# Recognition of a bacterial acylphosphatase by a nanobody

Target, a bacterial acylphosphatase: MTAADIRTAAEIVVGGRVQGVGYRNFVERKASQLGLTGYVMNLKDGRVRVRVEGGRNVIDEFAREIEKGPPLARVEKVEIMWRPATGRFASFGTRYAEFDP

Starting nanobody: QVQLVESGGGLVQAGGSLRLSCAASGSISSIASRGWYRQAPGKQRELVAAIRYNGRANYADSVKGRFTISRGNAKNTVYLQMNSLSVEDTAVYYCAANRAYWPRFFGSESDVDYWGQGTQVTVSS

Structure prediction before any mutation:
Amino acid sequence: MTAADIRTAAEIVVGGRVQGVGYRNFVERKASQLGLTGYVMNLKDGRVRVRVEGGRNVIDEFAREIEKGPPLARVEKVEIMWRPATGRFASFGTRYAEFDP
Amino acid sequence: QVQLVESGGGLVQAGGSLRLSCAASGSISSIASRGWYRQAPGKQRELVAAIRYNGRANYADSVKGRFTISRGNAKNTVYLQMNSLSVEDTAVYYCAANRAYWPRFFGSESDVDYWGQGTQVTVSS
């Protein structure tokens, strides 16, 4: 049994030079390439929030990628909270608010 | 709420070894890094070693090659194996836990979210 067989979720908050540098597009592309679901959004305080669901090993790989970020980004601080997967996301997308209409 | 409990401190002769343990309980799903700090008499508390949720570890220059931080799975426990101890290693050792990690450098003690109560390590010559 590999960790990729265990469905889970993570709430990730990334701080540093992460807004206005293509970071959300980078995150969305990596999540889609890895088959992960969830969302990425800018926060008012300059941080970026990511909700991601999928296999634990795949999320770990994803986290390593978003630590790097695109060339103009500078990731300084990362918060991670692990949660049970909900299955409520069909794809990975960019969000502009906490609530969907 | 995370609670941290250290164990394993004590008296050891120079050249000897000790293994410190730090058990965590409570809301540990929010912990992104764990670590050990130490405070010698009359000195400021300083970082010794830290380990991220993914197992990557970092060490202070003064302990590289002698100390190893590791993670136990079953007890939510972090260990500090201390080898080749010298009198300069005498201090109170504190377990620490953070909701964040810093890919580019260690955080300072002011960034620590949870502290243990400390365990005394005394190295005699």
């Amino acid at each position: 049994m590999t960790a990729a067989d265990i469905r889970t979720a993570a709430e990730i908050v990334v701080g540093g030079r992460v807004q206005g540098v293509g970071y959300r597009n980078f995150v969305e592309r990596k999540a889609s390439q890895l088959g992960l679901t969830g969302y990425v959004m800018n926060l008012k305080d300059g941080r970026v929030r990511v909700r991601v669901e999928g296999g634990r090993n795949v999320i770990d790989e994803f986290a390593r990628e978003i630590e790097k970020g695109p060339p103009l980004a500078r990731v300084e601080k990362v918060e991670i909270m692990w949660r049970p997967a909900t299955g409520r996301f069909a794809s990975f997308g960019t969000r502009y608010a906490e609530f969907d209409p | 709420q995370v609670q941290l409990v250290e164990s394993g401190g004590g008296l050891v002769q120079a050249g000897g070894s000790l293994r410190l343990s730090c058990a965590a309980s409570g809301s540990i799903s929010s912990i992104a890094s764990r670590g050990w700090y130490r405070q010698a008499p009359g000195k400021q508390r300083e970082l010794v070693a830290a380990i991220r949720y993914n197992g990557r570890a970092n060490y202070a220059d003064s302990v590289k090659g002698r100390f190893t931080i590791s993670r136990g799975n079953a007890k939510n426990t972090v260990y500090l194996q201390m080898n080749s101890l010298s009198v300069e290693d005498t201090a109170v050792y504190y377990c620490a836990a953070n909701r964040a990690y810093w890919p580019r450098f260690f955080g300072s003690e002011s960034d620590v979210d949870y502290w243990g109560q400390g365990t005394q390590v005394t190295v005699s010559s």

The site comprises a target strand from Glu76 to Trp82, the preceding loop and a neighbouring helix. The nanobody's CDR1 loop meets target Met81 and Trp82, while CDR3 lies along the start of the strand. From CDR2, Tyr53 rests on the strand and Arg52 forms a salt bridge with target Glu67 in the helix.

However plausible, the structures and binding effects described here are computed, not measured. Mutations are made in the parent, meaning the best nanobody so far, and numbering is sequential along each chain.

## CDR1 and the periphery

The first design combines Ser29→Asn and Phe105→Lys. Ser29 shares a backbone hydrogen bond with target Trp82, and Phe105 grazes target Glu76. For this variant, predicted binding strength grows, and it becomes the parent. Asn29 keeps the bond, while Lys105 makes no lasting contact. Lysine may suit an exposed position better, but neither mutation can be credited alone.

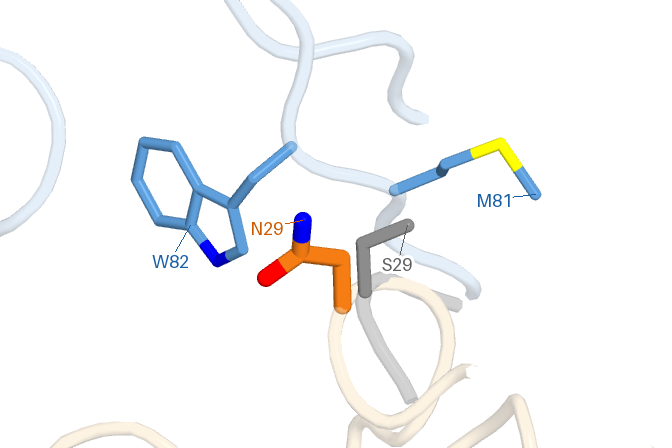
Ser29→Asn beside target Met81 and Trp82, with the old side chain gray, the new one orange and target residues blue. In every panel, a dashed line is a polar contact in that particular model; the text counts only contacts that most of the models share.

Gly55→Asp alters a CDR2 residue with no settled target contact. Compared with the parent, it is predicted to enhance affinity, and it is carried forward. Asp55 makes no regular contact either, so the contacts leave the gain unexplained.

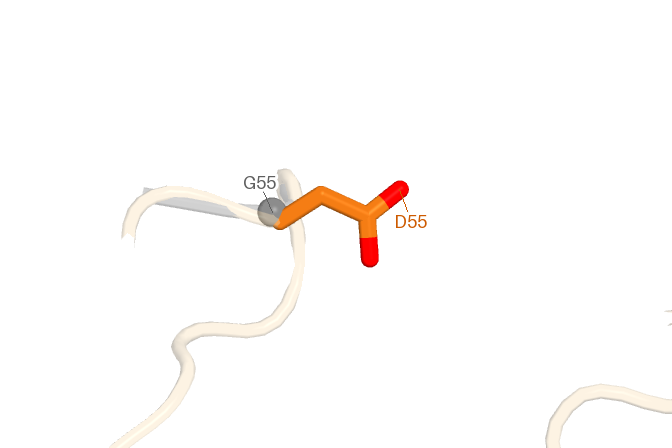
Gly55→Asp, with no target residue near enough to draw.

Consider the reversions Asn29→Ser and Lys105→Phe. Asn29 bonds to the backbone of target Trp82, whereas Lys105 has no steady partner. Predicted binding suffers greatly. Ser29 only brushes target Met81, and Phe105 target Glu76. Binder Ser30 also loses its packing on target Met81, and binder Arg104 its hydrogen bond to target Val75. The parent's pair may help seat both loops.

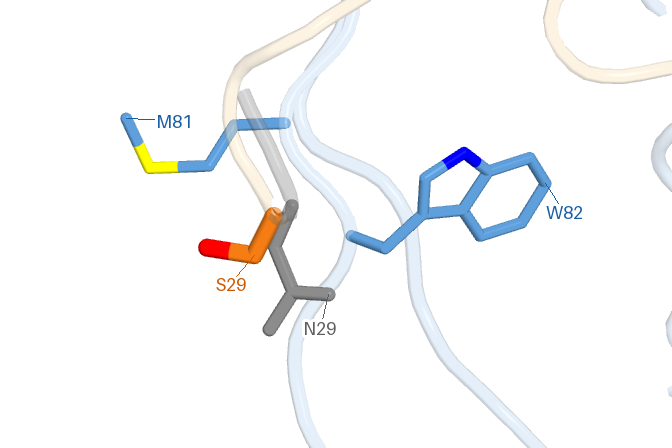
Asn29→Ser beside target Met81 and Trp82.

## CDR3 and the target strand

Ala32→Met is paired with Arg104→Ile. Ala32 lightly touches target Val78 and Ile80. Arg104 lies against target Arg74, despite their like charges, and bonds to the backbone of target Val75. Binding is estimated to fall sharply, and no reliable bound arrangement emerges. Crowding at 32 or the loss of arginine's contacts could be responsible.

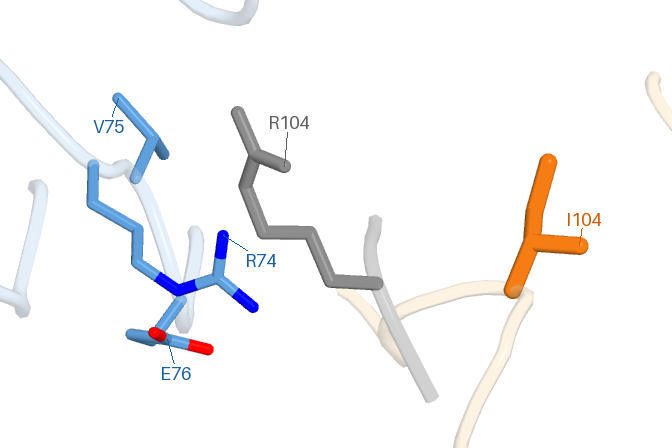
Arg104→Ile, laid onto the parent's pose, with target Arg74, Val75 and Glu76.

Tyr101→Trp enlarges a residue that both hydrogen-bonds to and packs against target Glu67 and Val78. In silico, affinity declines relative to the parent. Trp101 retains these interactions and also reaches target Ile80, so the contacts do not explain the decline. Touching more of the target need not mean fitting it better.

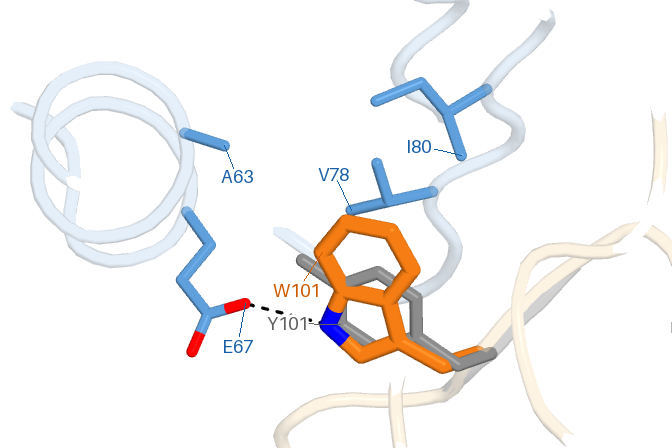
Tyr101→Trp with target Ala63, Glu67, Val78 and Ile80.

Pro103→Ala removes a ring that nestles against target Glu67, Glu76 and Val78. The modelled interface is much less stable, and the nanobody cannot be placed with confidence. Alanine is probably too small to fill this space between helix and strand, and it may also loosen the loop.

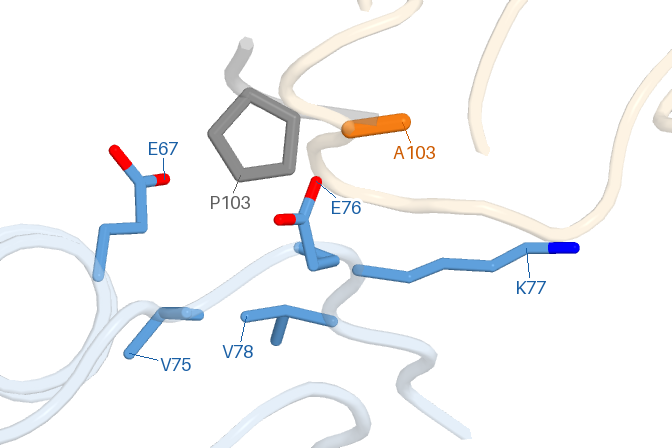
Pro103→Ala with target Glu67 and Val75 through Val78.

Ser108→Gly strips the side chain from a CDR3 position with no persistent target contact. The expected strength of binding shrinks. Glycine likewise has no partner, so any explanation is indirect, perhaps a more flexible loop that costs more to order on binding.

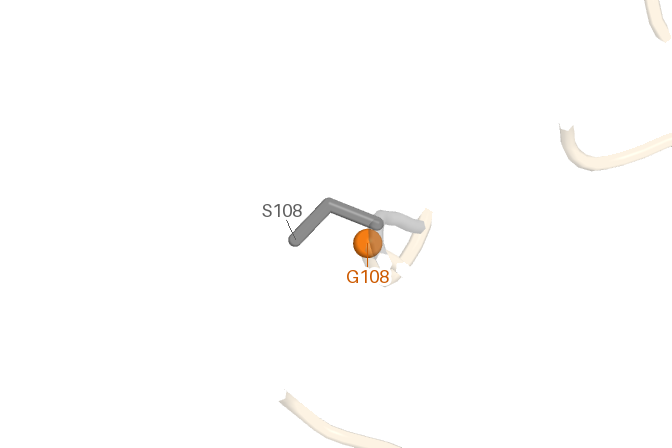
Ser108→Gly, with no target residue within drawing range.

## Packing from target Lys77 to Trp82

Ser30→Met and Arg104→Met change opposite ends of the interface, where Ser30 meets target Met81 and Arg104 meets target Arg74 and Val75. The pair is predicted to reduce affinity severely, and it yields no dependable pose. Methionine cannot reproduce arginine's polar interactions and may be too long at 30, but the two effects cannot be separated.

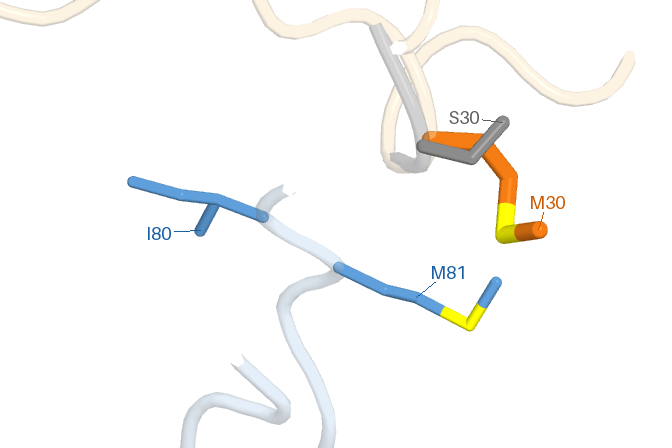
Ser30→Met, laid onto the parent's pose, with target Ile80 and Met81.

Take Tyr53→His with Arg99→Tyr. Tyr53 rests on target Ala63, Ile80 and Trp82, while Arg99 skims target Val78, Glu79 and Ile80. The combination badly hurts computed binding. The nanobody shifts, His53 only grazes target Arg56, Asp60 and Trp82, and binder Asn29 loses its backbone bond. Tyr99 keeps arginine's light contacts. A smaller, more polar ring at 53 plausibly covers the hydrophobic patch poorly, though Tyr99 may contribute.

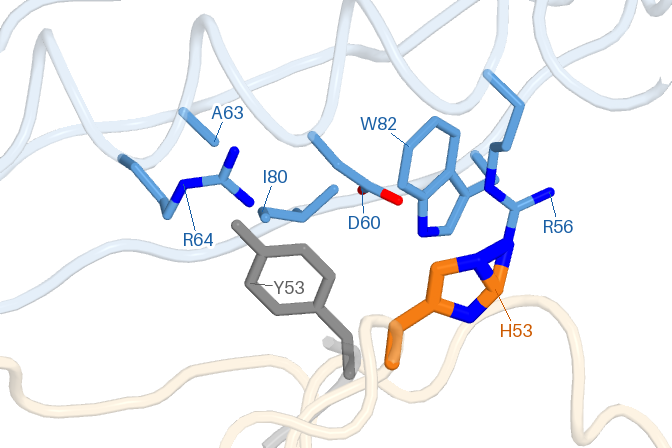
Tyr53→His with target Arg56, Asp60, Ala63, Arg64, Ile80 and Trp82.

Ala100→Arg replaces a methyl group lying against target Lys77 and Glu79. Binding is estimated to diminish greatly. Arg100 packs against only the glutamate, although binder Tyr101 gains contact with target Ile80. A long cation probably fits poorly here, especially beside a lysine.

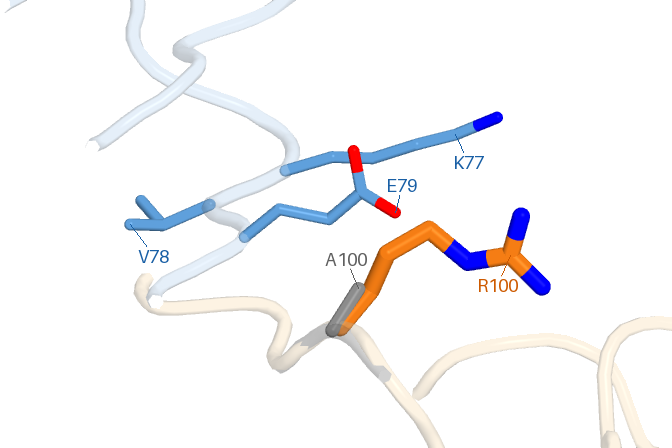
Ala100→Arg with target Lys77, Val78 and Glu79.

Asn29→His comes with Arg99→Pro. Asn29 pairs with the backbone of target Trp82, and Arg99 lightly touches the target strand. In silico, affinity drops far below the parent's, with no convincing placement of the nanobody. Proline may distort the start of CDR3, or histidine may unsettle CDR1.

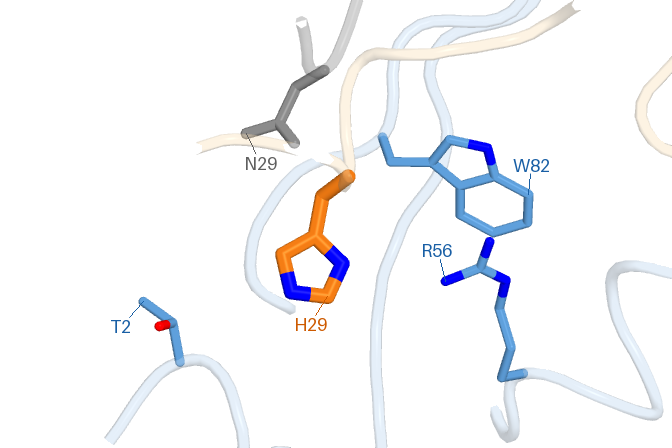
Asn29→His with target Thr2, Arg56 and Trp82.

Ala100→Val adds branching where alanine meets target Lys77 and Glu79. The resulting interface is predicted to be less stable. Valine keeps both contacts, but CDR2 rearranges: Tyr53 trades target Trp82 for Val78, and binder Asn54 gains packing and a hydrogen bond with target Arg64. Together with the arginine result, this suggests that position 100 needs a small residue.

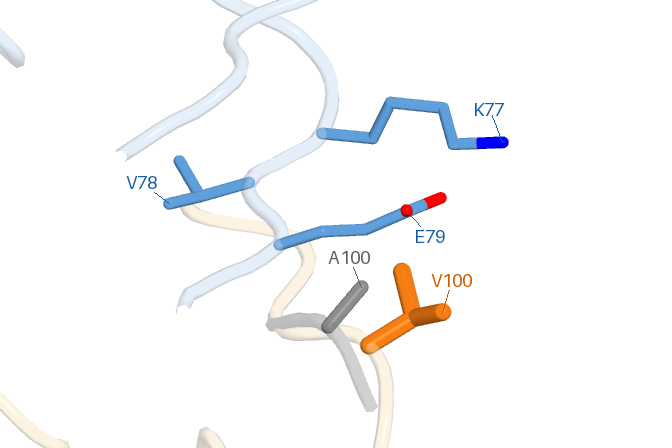
Ala100→Val with target Lys77, Val78 and Glu79.

## Around target Glu67 and the Arg74 loop

Asn29→Ser is now combined with Tyr101→Trp. Asn29 bonds to target Trp82, and Tyr101 to target Glu67 and Val78. For this variant, predicted binding strength shrinks steeply. All these bonds persist, and Trp101 again reaches target Ile80. Because Tyr101→Trp alone costs less, asparagine at 29 appears to offer something beyond the backbone bond that serine also makes.

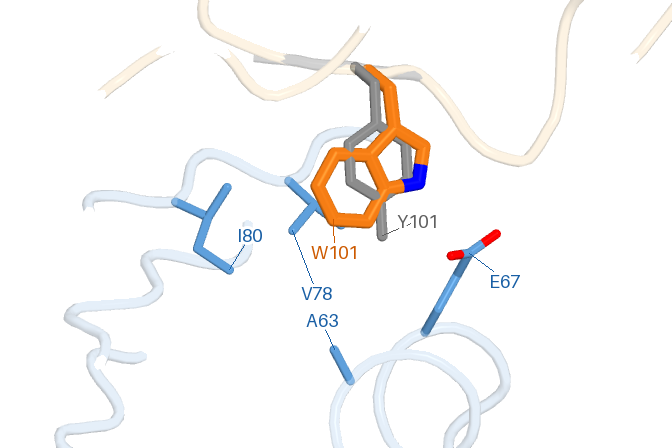
Tyr101→Trp with target Ala63, Glu67, Val78 and Ile80.

Arg104→Tyr removes the positive charge from a residue that adjoins target Arg74 and bonds to the backbone of target Val75. Compared with the parent, it is predicted to reduce affinity. Tyr104 leans on target Val75 without the bond, and binder Ala100 loses its packing on target Glu79. Arginine's bond and packing seem to outweigh any repulsion.

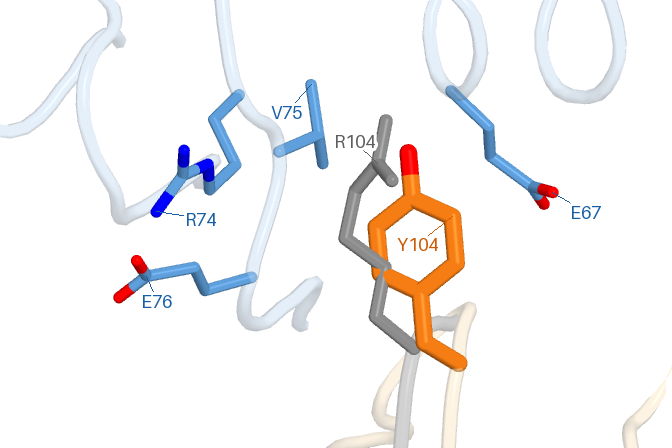
Arg104→Tyr with target Glu67, Arg74, Val75 and Glu76.

Consider Trp102→Lys, at a position where the indole lies against target Lys77. Modelled binding is heavily impaired. Lys102 makes only glancing contact with target Glu76 and Lys77. An aromatic face suits a lysine's aliphatic stem and positive tip, whereas a second lysine probably offers little surface and some repulsion.

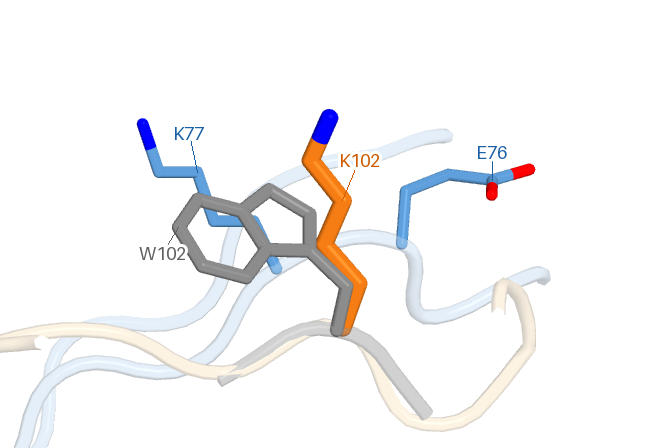
Trp102→Lys with target Glu76 and Lys77.

Pro103→Val puts a branched side chain where the ring contacts target Glu67, Glu76 and Val78. The mutation is estimated to boost binding, and it is kept. Val103 packs against target Glu67, Val75 and Glu76 and forms a backbone hydrogen bond with Glu76. Binder Trp102 gains packing on target Glu76, while binder Tyr101 loses its packing on target Glu67. Valine has the backbone NH that proline lacks, but so does alanine, so the gain likely requires both that donor and enough bulk.

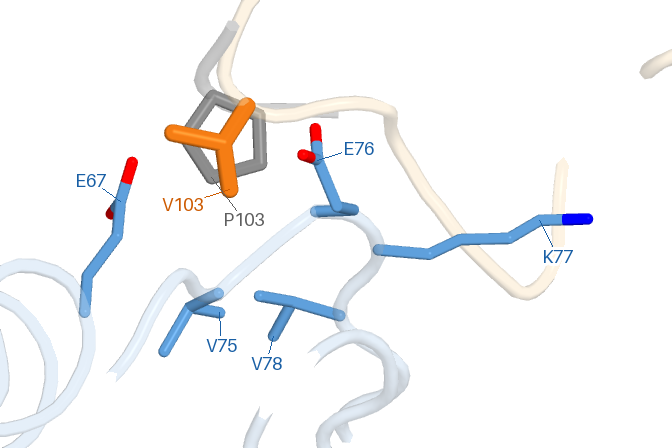
Pro103→Val with target Glu67 and Val75 through Val78.

## The interface as a whole

The best design carries Ser29→Asn, Gly55→Asp, Pro103→Val and Phe105→Lys. Its interface is modelled with confidence, and its predicted binding is far better than that of the starting nanobody.

Final nanobody: QVQLVESGGGLVQAGGSLRLSCAASGSINSIASRGWYRQAPGKQRELVAAIRYNDRANYADSVKGRFTISRGNAKNTVYLQMNSLSVEDTAVYYCAANRAYWVRKFGSESDVDYWGQGTQVTVSS

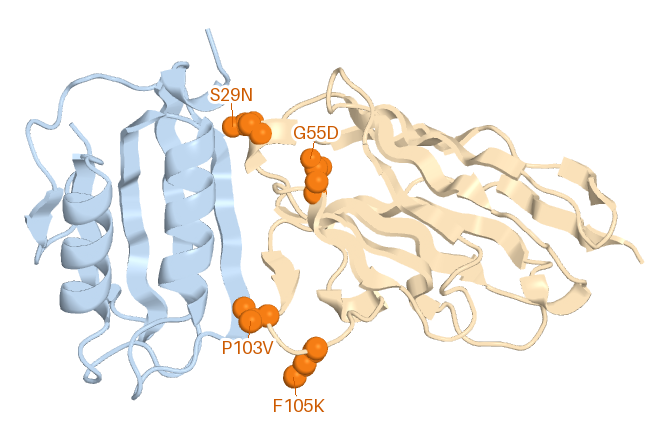
The final complex, with the target pale blue, the binder pale orange and side chains that differ from the start as orange spheres.

The predictions favor a binder that pairs with the backbone of the target strand, here through positions 29, 101 and 103, which bond to target Trp82, Val78 and Glu76 respectively. Among the residues tried, they prefer asparagine at 29, a small alanine at 100, tyrosine at 101, a broad aromatic face at 102, a branched valine at 103 and a long hydrogen-bond donor, arginine, at 104. Binder Tyr53 covers target Ile80 and Trp82, and binder Arg52 supplies a salt bridge, though neither is tested alone. Asp55 is favored without any steady contact, and Lys105 only as part of a pair.

The predictions argue against adding bulk at 100 or 101, trimming 103 to alanine or 108 to glycine, and placing cations beside target Lys77. They also favor keeping binder Arg104 next to target Arg74, where an apparent charge conflict seems to be repaid by a hydrogen bond and close packing.